Fitting an antibody to the helical face of a phage tail protein

The site on this phage tail protein posed a problem of mixed chemistry. Its largely helical surface set greasy side chains beside lysines and glutamates, so a binder had to cover hydrocarbon without stranding charges away from water. No experimental measurements were used, and every structure and binding effect here is a computational prediction.

Target sequence: MSWTQDDVKRLKVAIASGQLSVRHGDRQVTYQSVEAMLTALDRMESELAAAAPARKPATRRYRFTTLRGF

Starting antibody Fv: VH: EVQLVESGGGLIQPGGSLRLSCVVSGFTVSDYAISWIRQAPGKGLEWVSVIYFQGTTKYADSVKGRFTISRDSSQNTLYLQMNSLRAEDTAVYYCARLFIDTAAWGQGTLVTVSS VL: DIQMTQSPSPLSASVGDRVTITCQASQDISDELNWYQQKPGKAPKLLIHDATSLQAGVPSRFSGSGSGTDFTFTISSLQPEDIATYYCQQSYSLTTTFGGGTKVEIK

Modelled complex:
Amino acid sequence: MSWTQDDVKRLKVAIASGQLSVRHGDRQVTYQSVEAMLTALDRMESELAAAAPARKPATRRYRFTTLRGF
Amino acid sequence: EVQLVESGGGLIQPGGSLRLSCVVSGFTVSDYAISWIRQAPGKGLEWVSVIYFQGTTKYADSVKGRFTISRDSSQNTLYLQMNSLRAEDTAVYYCARLFIDTAAWGQGTLVTVSS
Amino acid sequence: DIQMTQSPSPLSASVGDRVTITCQASQDISDELNWYQQKPGKAPKLLIHDATSLQAGVPSRFSGSGSGTDFTFTISSLQPEDIATYYCQQSYSLTTTFGGGTKVEIK
């Protein structure tokens, strides 16, 4: 699953506004803490930088909690 | 209706300490990331520190180890404890609630560090 | 840290002139650049977010463009009330940084 700039922006808004749950595309992700969100943000930004025009990394490292899963 | 009001600025000698306050209304201080941003006289804006909704903090390198951001939810107030003050810390200090697409700023409080 | 280089600094123009201010980031920041107006003795006021999106109530003579590293802020027809210092700010990093500012004066 590839992250987008919209995913990064949504995460930044959630960090700034005290929300642990963030919509990324068609999934709702609930983070354990603001520290987990900050770590995820760093990883998303690194992956987007690495996906600059010469590269397109694919990653399946994340597990997501969907709103329906509750 | 969101308001942020800074206070506690003043004249202090180098090496001294000062605590700034930022009283907020229209939102709960512990629910948002809130930053201190400063502006030296005649100069530009410089980010100083942020506290996030669960209490994690970050600092600019220029103030690490000297400044401490904190808050008191019962008073709906943000603080900046400034220790070991230097002449280059002279600035108007703003508190601000910044989102990507919105911003609310206080009117600032002046800190002057001079002999 | 992401450095923001802003120009010109300062700028003098006549009422009705087109004013252009540029901002260059030290790395690619996508469209995550904001423009602020600050009048003497006042807090900064956000005018434009995400390079191009005007805040509500901001006159249409203000516009922004650019992405990546190079950004432009334009006042299409300078008015007397536009005397202020203008700042760019990157919001790509949560540890935000500002350009050095452009003081706009009426000559």

Numbering is sequential along each chain. Antibody residues are marked heavy or light, and all others belong to the target.

At the start, heavy Tyr52 and Phe53 lay against a nonpolar patch around Ile15 and Val34, while heavy Asp31 and Ala33 made backbone hydrogen bonds to Gly18 and Ala16. Light Asp31 and Asp50 formed salt bridges with Lys9, and light Glu32 with Lys12. Each mutant was built on, and compared with, the best design so far, called the incumbent.

In terms of predicted binding, changing heavy Phe53 to Leu, Phe99 to Met and Ile100 to Leu was a large step backward. Heavy Phe53 had touched Ile15, Gly18, Leu20, Val34 and Met37, while the other two covered the helix from Lys9 to Ser17. The mutant could not be placed reliably. All the replacements were hydrophobic, suggesting that shape mattered as well as greasiness.

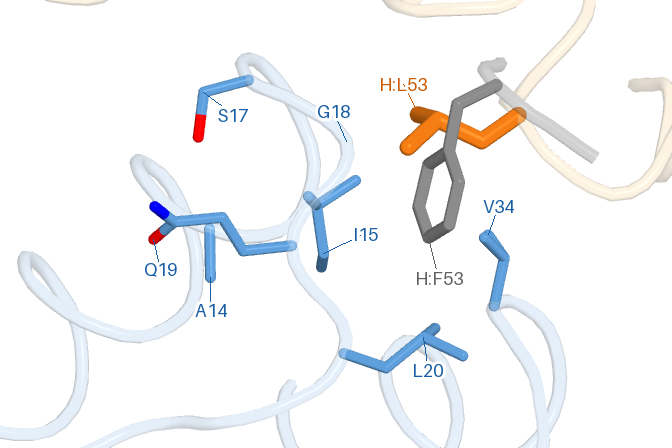
Heavy Phe53 to Leu near Ile15, Leu20 and Val34, with the old side chain gray, the new one orange and target residues blue. Here and below, any dashes link polar atoms that lie close in one sampled model; the discussion ignores those that don't recur across predictions.

The next mutant changed heavy Phe53 to Gly, with light Asp31 to Asn, Tyr92 to Ser and Leu94 to Val. Its predicted hold was far looser, and no trustworthy arrangement emerged. Glycine removed the ring from the nonpolar patch, and asparagine removed a charge facing Lys9; either could have contributed.

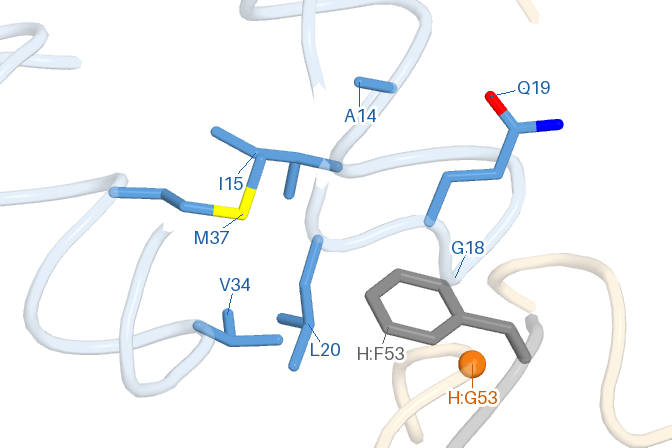
Heavy Phe53 to Gly beside Ile15, Gly18, Leu20, Val34 and Met37.

Where heavy Phe53 to Ile, heavy Ile100 to Val and light Tyr92 to Trp were made, predicted affinity fell sharply. The antibody sat differently, with heavy Ile53 only grazing Ile15 and heavy Val100 making no lasting contact. Light Trp92 kept the backbone hydrogen bond to Lys12 and reached Gln5, Val8 and Leu48, apparently too little compensation.

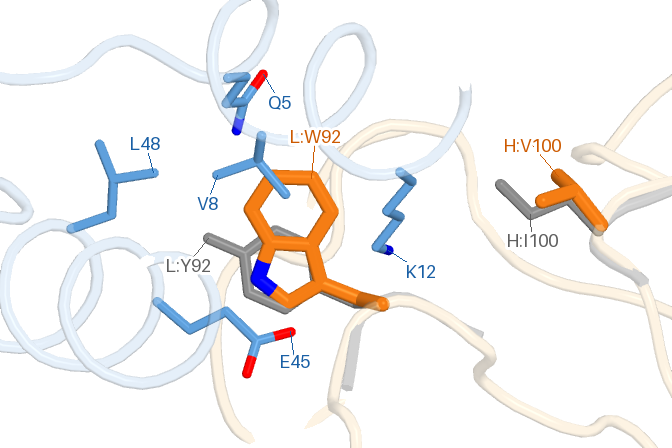
Light Tyr92 to Trp and heavy Ile100 to Val, with Gln5, Val8, Lys12 and Leu48, the old binder laid onto the new pose.

Against the incumbent, a mutant combining heavy Phe99 to Tyr with light Asp28 to Ala, Tyr92 to Met and Leu94 to Met was predicted to bind tighter. Light Met92 kept the backbone bond to Lys12 and added packing against Glu45. As the antibody shifted, light Ser30 and Glu32 gained hydrogen bonds to Gln5, and light Ser91 a backbone bond to Lys12.

There were losses too. Light Met94 retained only Leu41, heavy Tyr99 merely brushed the helix, and heavy Ile100 left Lys9 and Val13. Light Ala28 just reached Ala52. Flexible methionines may have let the light chain settle better, but no edit could be credited alone. All four were carried forward in the new incumbent.

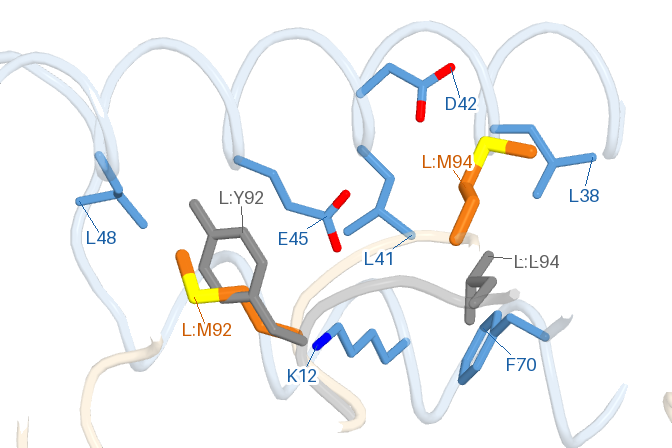
Light Leu94 to Met and Tyr92 to Met near Lys12, Leu41 and Glu45, the old binder laid onto the new pose.

Changing light Glu32 to Asp, Ser93 to Gly, Met94 to Phe and Thr96 to Asn was expected to weaken binding. The shorter light Asp32 bridged Lys9 and Lys12, but lost the bond to Gln5 and lay near Glu45, a like charge. Light Phe94 traded Leu41 for Lys12, Ile15 and Ala16, and light Met92 lost its backbone bond. Repulsion may have offset the added salt bridge.

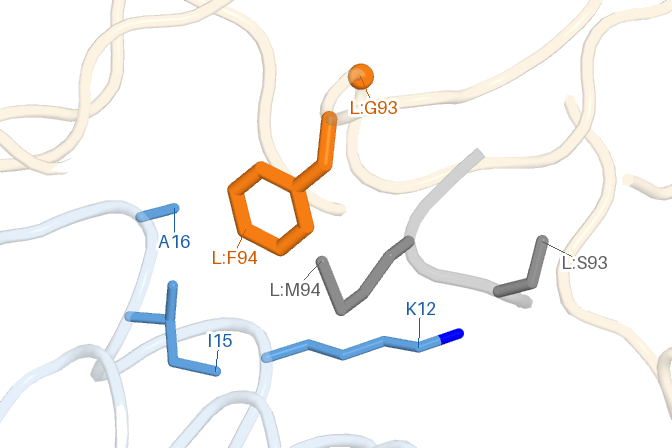
Light Met94 to Phe and Ser93 to Gly, with Lys12, Ile15 and Ala16, the old binder laid onto the new pose.

For modelled binding, heavy Val50 to Leu, heavy Tyr99 to Trp and light Asp31 to Thr together were a step backward. Heavy Trp99 rested on Ala16, but light Thr31 gave up the Lys9 salt bridge and gained nothing, and heavy Leu50 stayed out of contact. The antibody also shifted, breaking the hydrogen bonds to Gln5 and bringing light Glu32 near Glu45, which probably added to the cost.

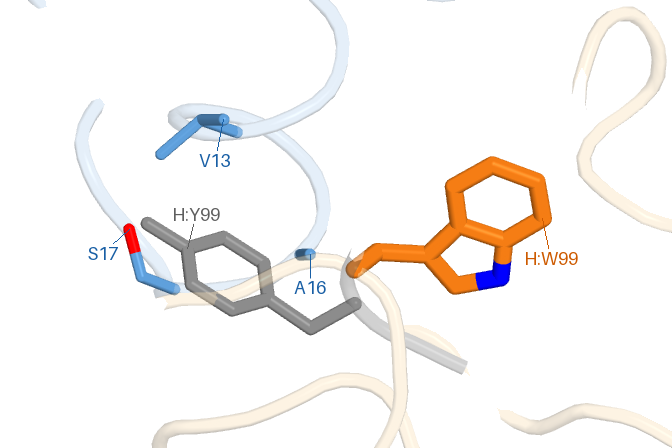
Heavy Tyr99 to Trp beside Val13, Ala16 and Ser17.

Another mutant changed heavy Ala33 to Asn, heavy Thr56 to Tyr and light Asp31 to Gln. The computed grip was much looser, with no dependable placement. Heavy Ala33 had sat against Ala16, backbone bonded to backbone, where a larger side chain might not fit. The edits also disturbed the partners of Glu35 and Lys9.

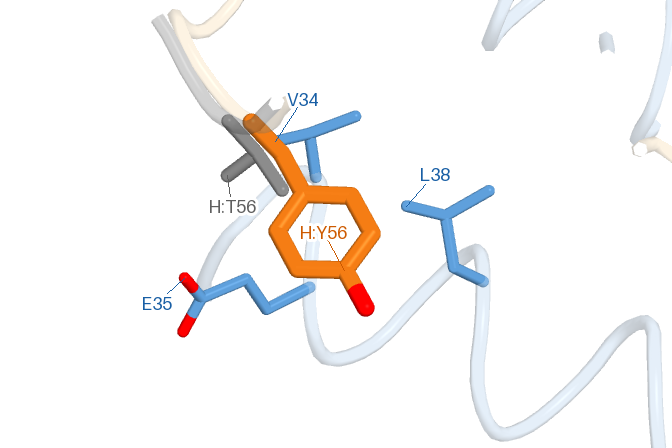
Heavy Thr56 to Tyr near Val34, Glu35 and Leu38, the mutant laid onto the earlier design's pose.

With heavy Tyr32 to Lys, Tyr52 to Trp and Phe53 to Asn, plus light Ser30 to Asn, predicted affinity dropped steeply. The complex was too uncertain to read. Heavy Tyr32 had lain on Ser17, and the other two rings on Ile15 and Val34, a surface that would offer asparagine's amide few partners.

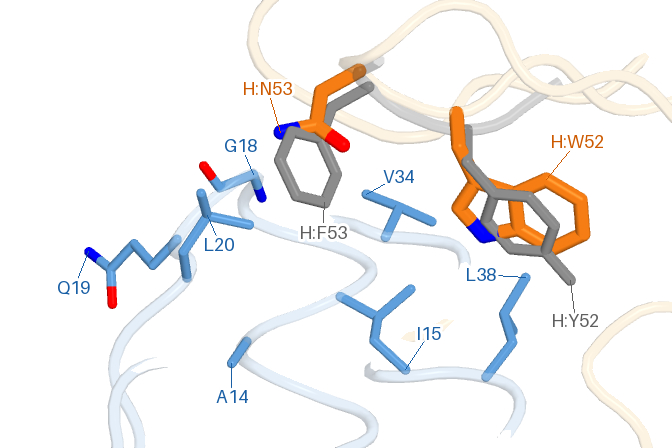
Heavy Phe53 to Asn and Tyr52 to Trp beside Ile15, Leu20, Val34 and Leu38.

Set against the incumbent, the mutant with heavy Tyr99 to Val and light Asp31 to Trp, Met92 to Ile and Ser93 to His was predicted to bind more weakly. Light Trp31 spread over Gln5, Lys9 and Arg55 through Pro57, while heavy Val99 packed on Ala16. However, light position 31 lost its salt bridge, light position 92 its backbone bond, and light Glu32 its bond to Gln5. The added packing apparently did not repay these losses.

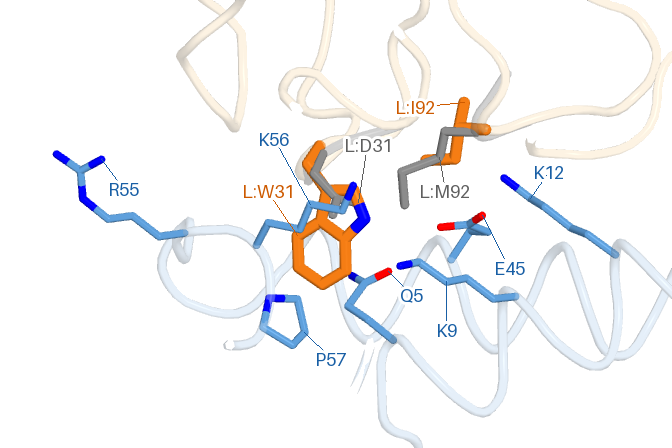
Light Asp31 to Trp and Met92 to Ile, with Gln5, Lys9, Glu45 and Arg55 through Pro57, the old binder laid onto the new pose.

Changing heavy Tyr52 to Ser and Phe53 to Ile, with light Glu32 to Tyr and Thr96 to Gln, was expected to weaken binding greatly. No convincing complex emerged. Both rings covering Ile15 and Val34 were gone, as was the acid paired with Lys12, so damage on both chains was plausible.

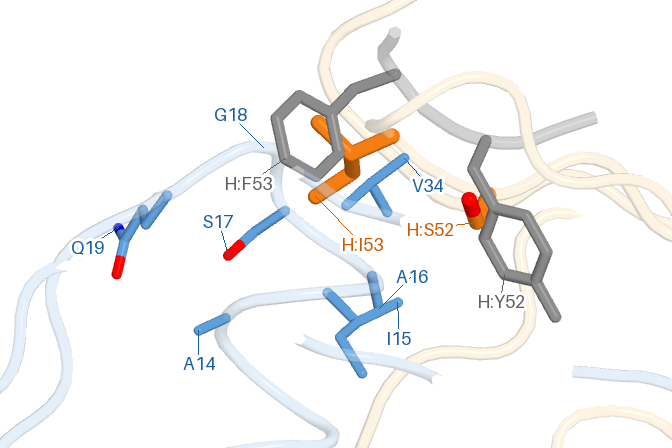
Heavy Phe53 to Ile and Tyr52 to Ser near Ile15, Gly18 and Val34, the mutant laid onto the earlier design's pose.

In binding terms, heavy Ala33 to Phe, Val50 to Tyr and Phe53 to Trp, with light Glu32 to Thr, amounted to a large predicted setback. The antibody's position was unresolved. Three enlarged side chains may have crowded the approach to Ile15 and Ala16, although the Lys12 salt bridge was also removed.

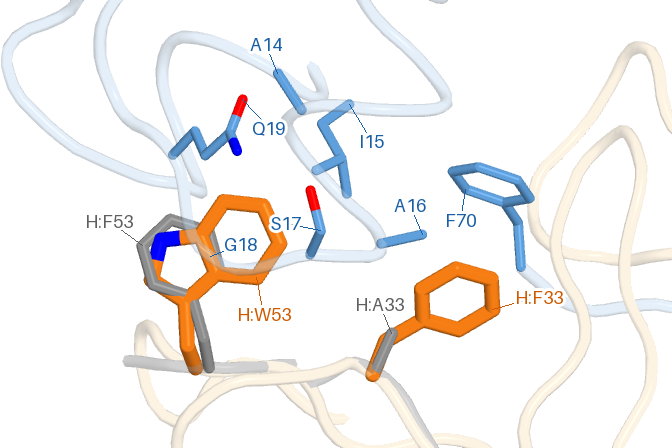
Heavy Phe53 to Trp and Ala33 to Phe near Ile15, Ala16 and Gly18, the mutant laid onto the earlier design's pose.

Next came heavy Phe53 to Ala, Gln54 to Trp and Thr56 to Tyr, with light Glu32 to Gln. The modelled hold was far looser, without a credible binding geometry. Heavy Gln54 had hydrogen bonded to the Val34 backbone, and heavy Thr56 to Glu35. Bulky rings probably could not reproduce those bonds, and alanine could cover little of the neighbouring patch.

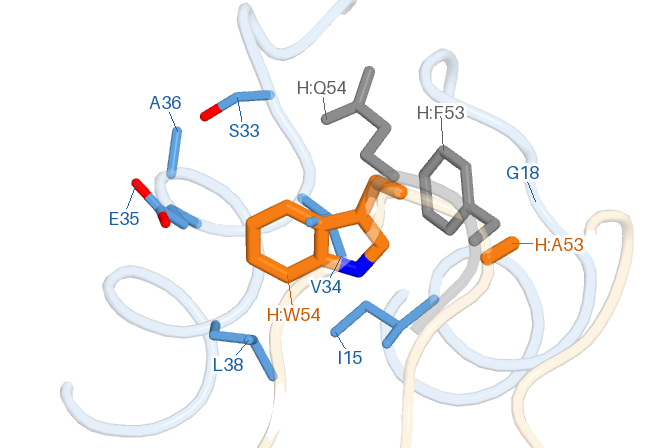
Heavy Phe53 to Ala and Gln54 to Trp near Ile15, Ser33, Val34 and Glu35, the mutant laid onto the earlier design's pose.

Where heavy Asp31 to Tyr and Phe53 to Pro joined light Met92 to Phe and Met94 to Ile, computed affinity fell a long way. Placement was again unreliable. Proline both removed the aromatic ring and constrained the loop, while stiffer side chains replaced the methionines on Glu45 and Leu41, leaving several possible causes.

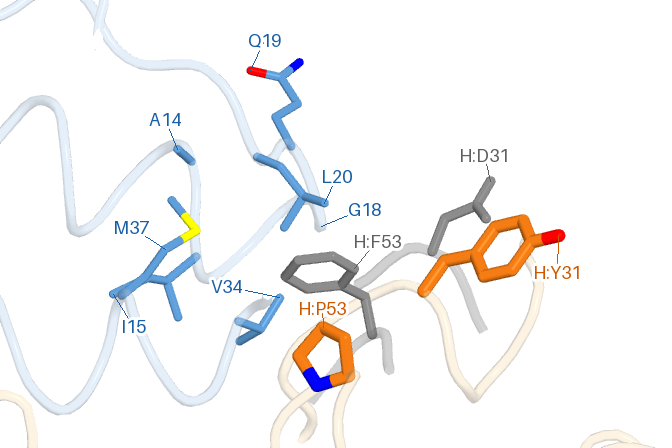
Heavy Phe53 to Pro and Asp31 to Tyr beside Ile15, Gly18, Leu20 and Val34.

Compared with the incumbent, the mutant carrying light Ser30 to Trp, Asp31 to Met and Thr96 to Ser was predicted to bind tighter. Light Ser30 had only hydrogen bonded to Gln5, whereas the tryptophan lay across Met1, Trp3, Thr4, Gln5, Val8 and Leu48. Light Met31 exchanged the Lys9 salt bridge for packing and a backbone hydrogen bond with Gln5. Light Ser96 made no lasting contact.

A shift also brought light Ile2, Gln27 and Ala28 onto Glu45, Ala49 and Leu48, respectively, though light Met92 lost its backbone bond. Covering this largely nonpolar surface plausibly outweighed the lost polar contacts, especially as light Asp50 still paired with Lys9. The three edits were never separated, and all passed into the new incumbent.

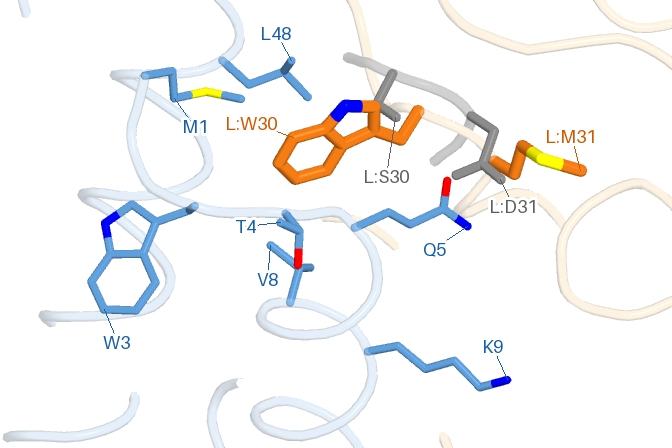
Light Ser30 to Trp and Asp31 to Met among Met1, Trp3, Gln5, Val8, Lys9 and Leu48.

Heavy Tyr52 to Pro and Leu98 to Pro, with light Ser91 to Asn, were expected to weaken binding severely. No firm model resulted. Heavy Tyr52 had covered Ile15, Val34 and Leu38, and light Ser91 had hydrogen bonded to Lys12. Heavy Leu98 had scarcely reached Ala16, but proline there could have distorted its loop.

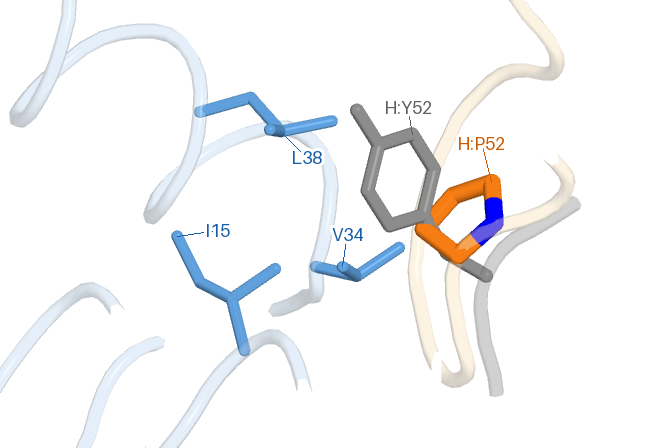
Heavy Tyr52 to Pro near Ile15, Val34 and Leu38, the mutant laid onto the earlier design's pose.

As for predicted binding, heavy Gln54 to Ile with light Gln27 to His and Ala28 to Met was a large step backward. The complex could not be modelled with assurance. Isoleucine's side chain could not hydrogen bond to the Val34 backbone, and the light edits may have upset the packing on Ala49 and Leu48.

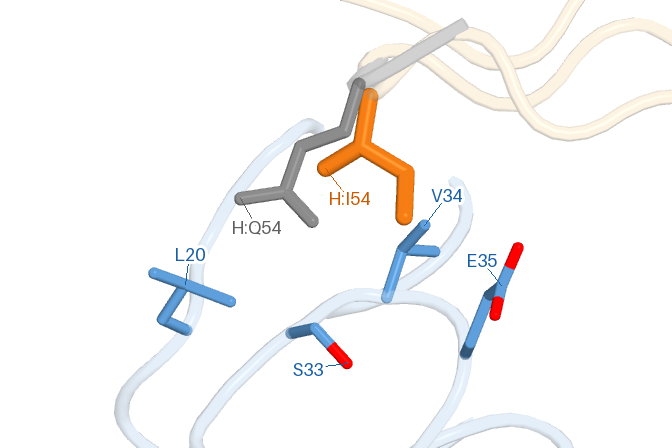
Heavy Gln54 to Ile near Ser33, Val34 and Glu35, the mutant laid onto the earlier design's pose.

A further mutant changed heavy Tyr32 to Asn, Tyr52 to Gln, Lys58 to Met and Asp101 to Tyr. Its predicted hold was much looser, and its position uncertain. Amides replaced the rings on Ser17 and the Ile15 patch. That seemed the likelier cause, since heavy Lys58 and Asp101 had only skimmed Leu38 and Lys9.

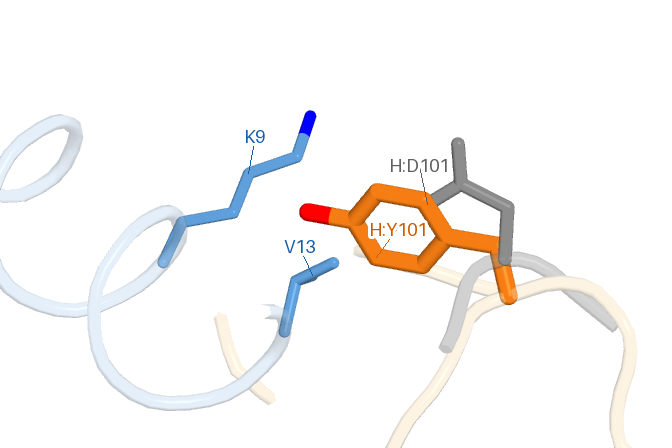
Heavy Asp101 to Tyr near Lys9 and Val13, the mutant laid onto the earlier design's pose.

The best design overall carried heavy Phe99 to Tyr and light Asp28 to Ala, Ser30 to Trp, Asp31 to Met, Tyr92 to Met, Leu94 to Met and Thr96 to Ser. It was predicted to bind better than the start, with a confidently modelled interface.

Final sequence: VH: EVQLVESGGGLIQPGGSLRLSCVVSGFTVSDYAISWIRQAPGKGLEWVSVIYFQGTTKYADSVKGRFTISRDSSQNTLYLQMNSLRAEDTAVYYCARLYIDTAAWGQGTLVTVSS VL: DIQMTQSPSPLSASVGDRVTITCQASQAIWMELNWYQQKPGKAPKLLIHDATSLQAGVPSRFSGSGSGTDFTFTISSLQPEDIATYYCQQSMSMTSTFGGGTKVEIK

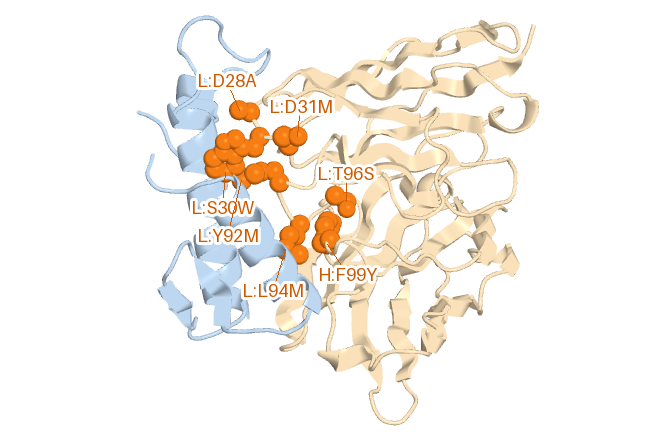
The whole final complex, with the target pale blue, the binder pale orange and side chains that differ from the start as orange spheres.

The predictions favored keeping heavy Tyr52 and Phe53 as aromatic cover for Ile15, Leu20, Val34 and Leu38. Every mutant altering either fared far worse, even with tryptophan, although other edits always came along. Around them, the models favored a small heavy Ala33 against Ala16, heavy Tyr32 on Ser17, and the hydrogen bonds from heavy Gln54 and Thr56 to Val34 and Glu35.

On the light chain, the predictions favored a broad ring at position 30 over Trp3, Val8 and Leu48, a small residue at 28, and flexible methionines at 31, 92 and 94. The best model answered Lys12 with light Glu32 and Ser91, and Lys9 with light Asp50, leaving the charge at light position 31 dispensable in that setting. The predictions argued against bulk beside Ala16 at heavy position 33, prolines in the heavy contact loops, acids pressed toward Glu45, and giving up a polar contact for nothing in return.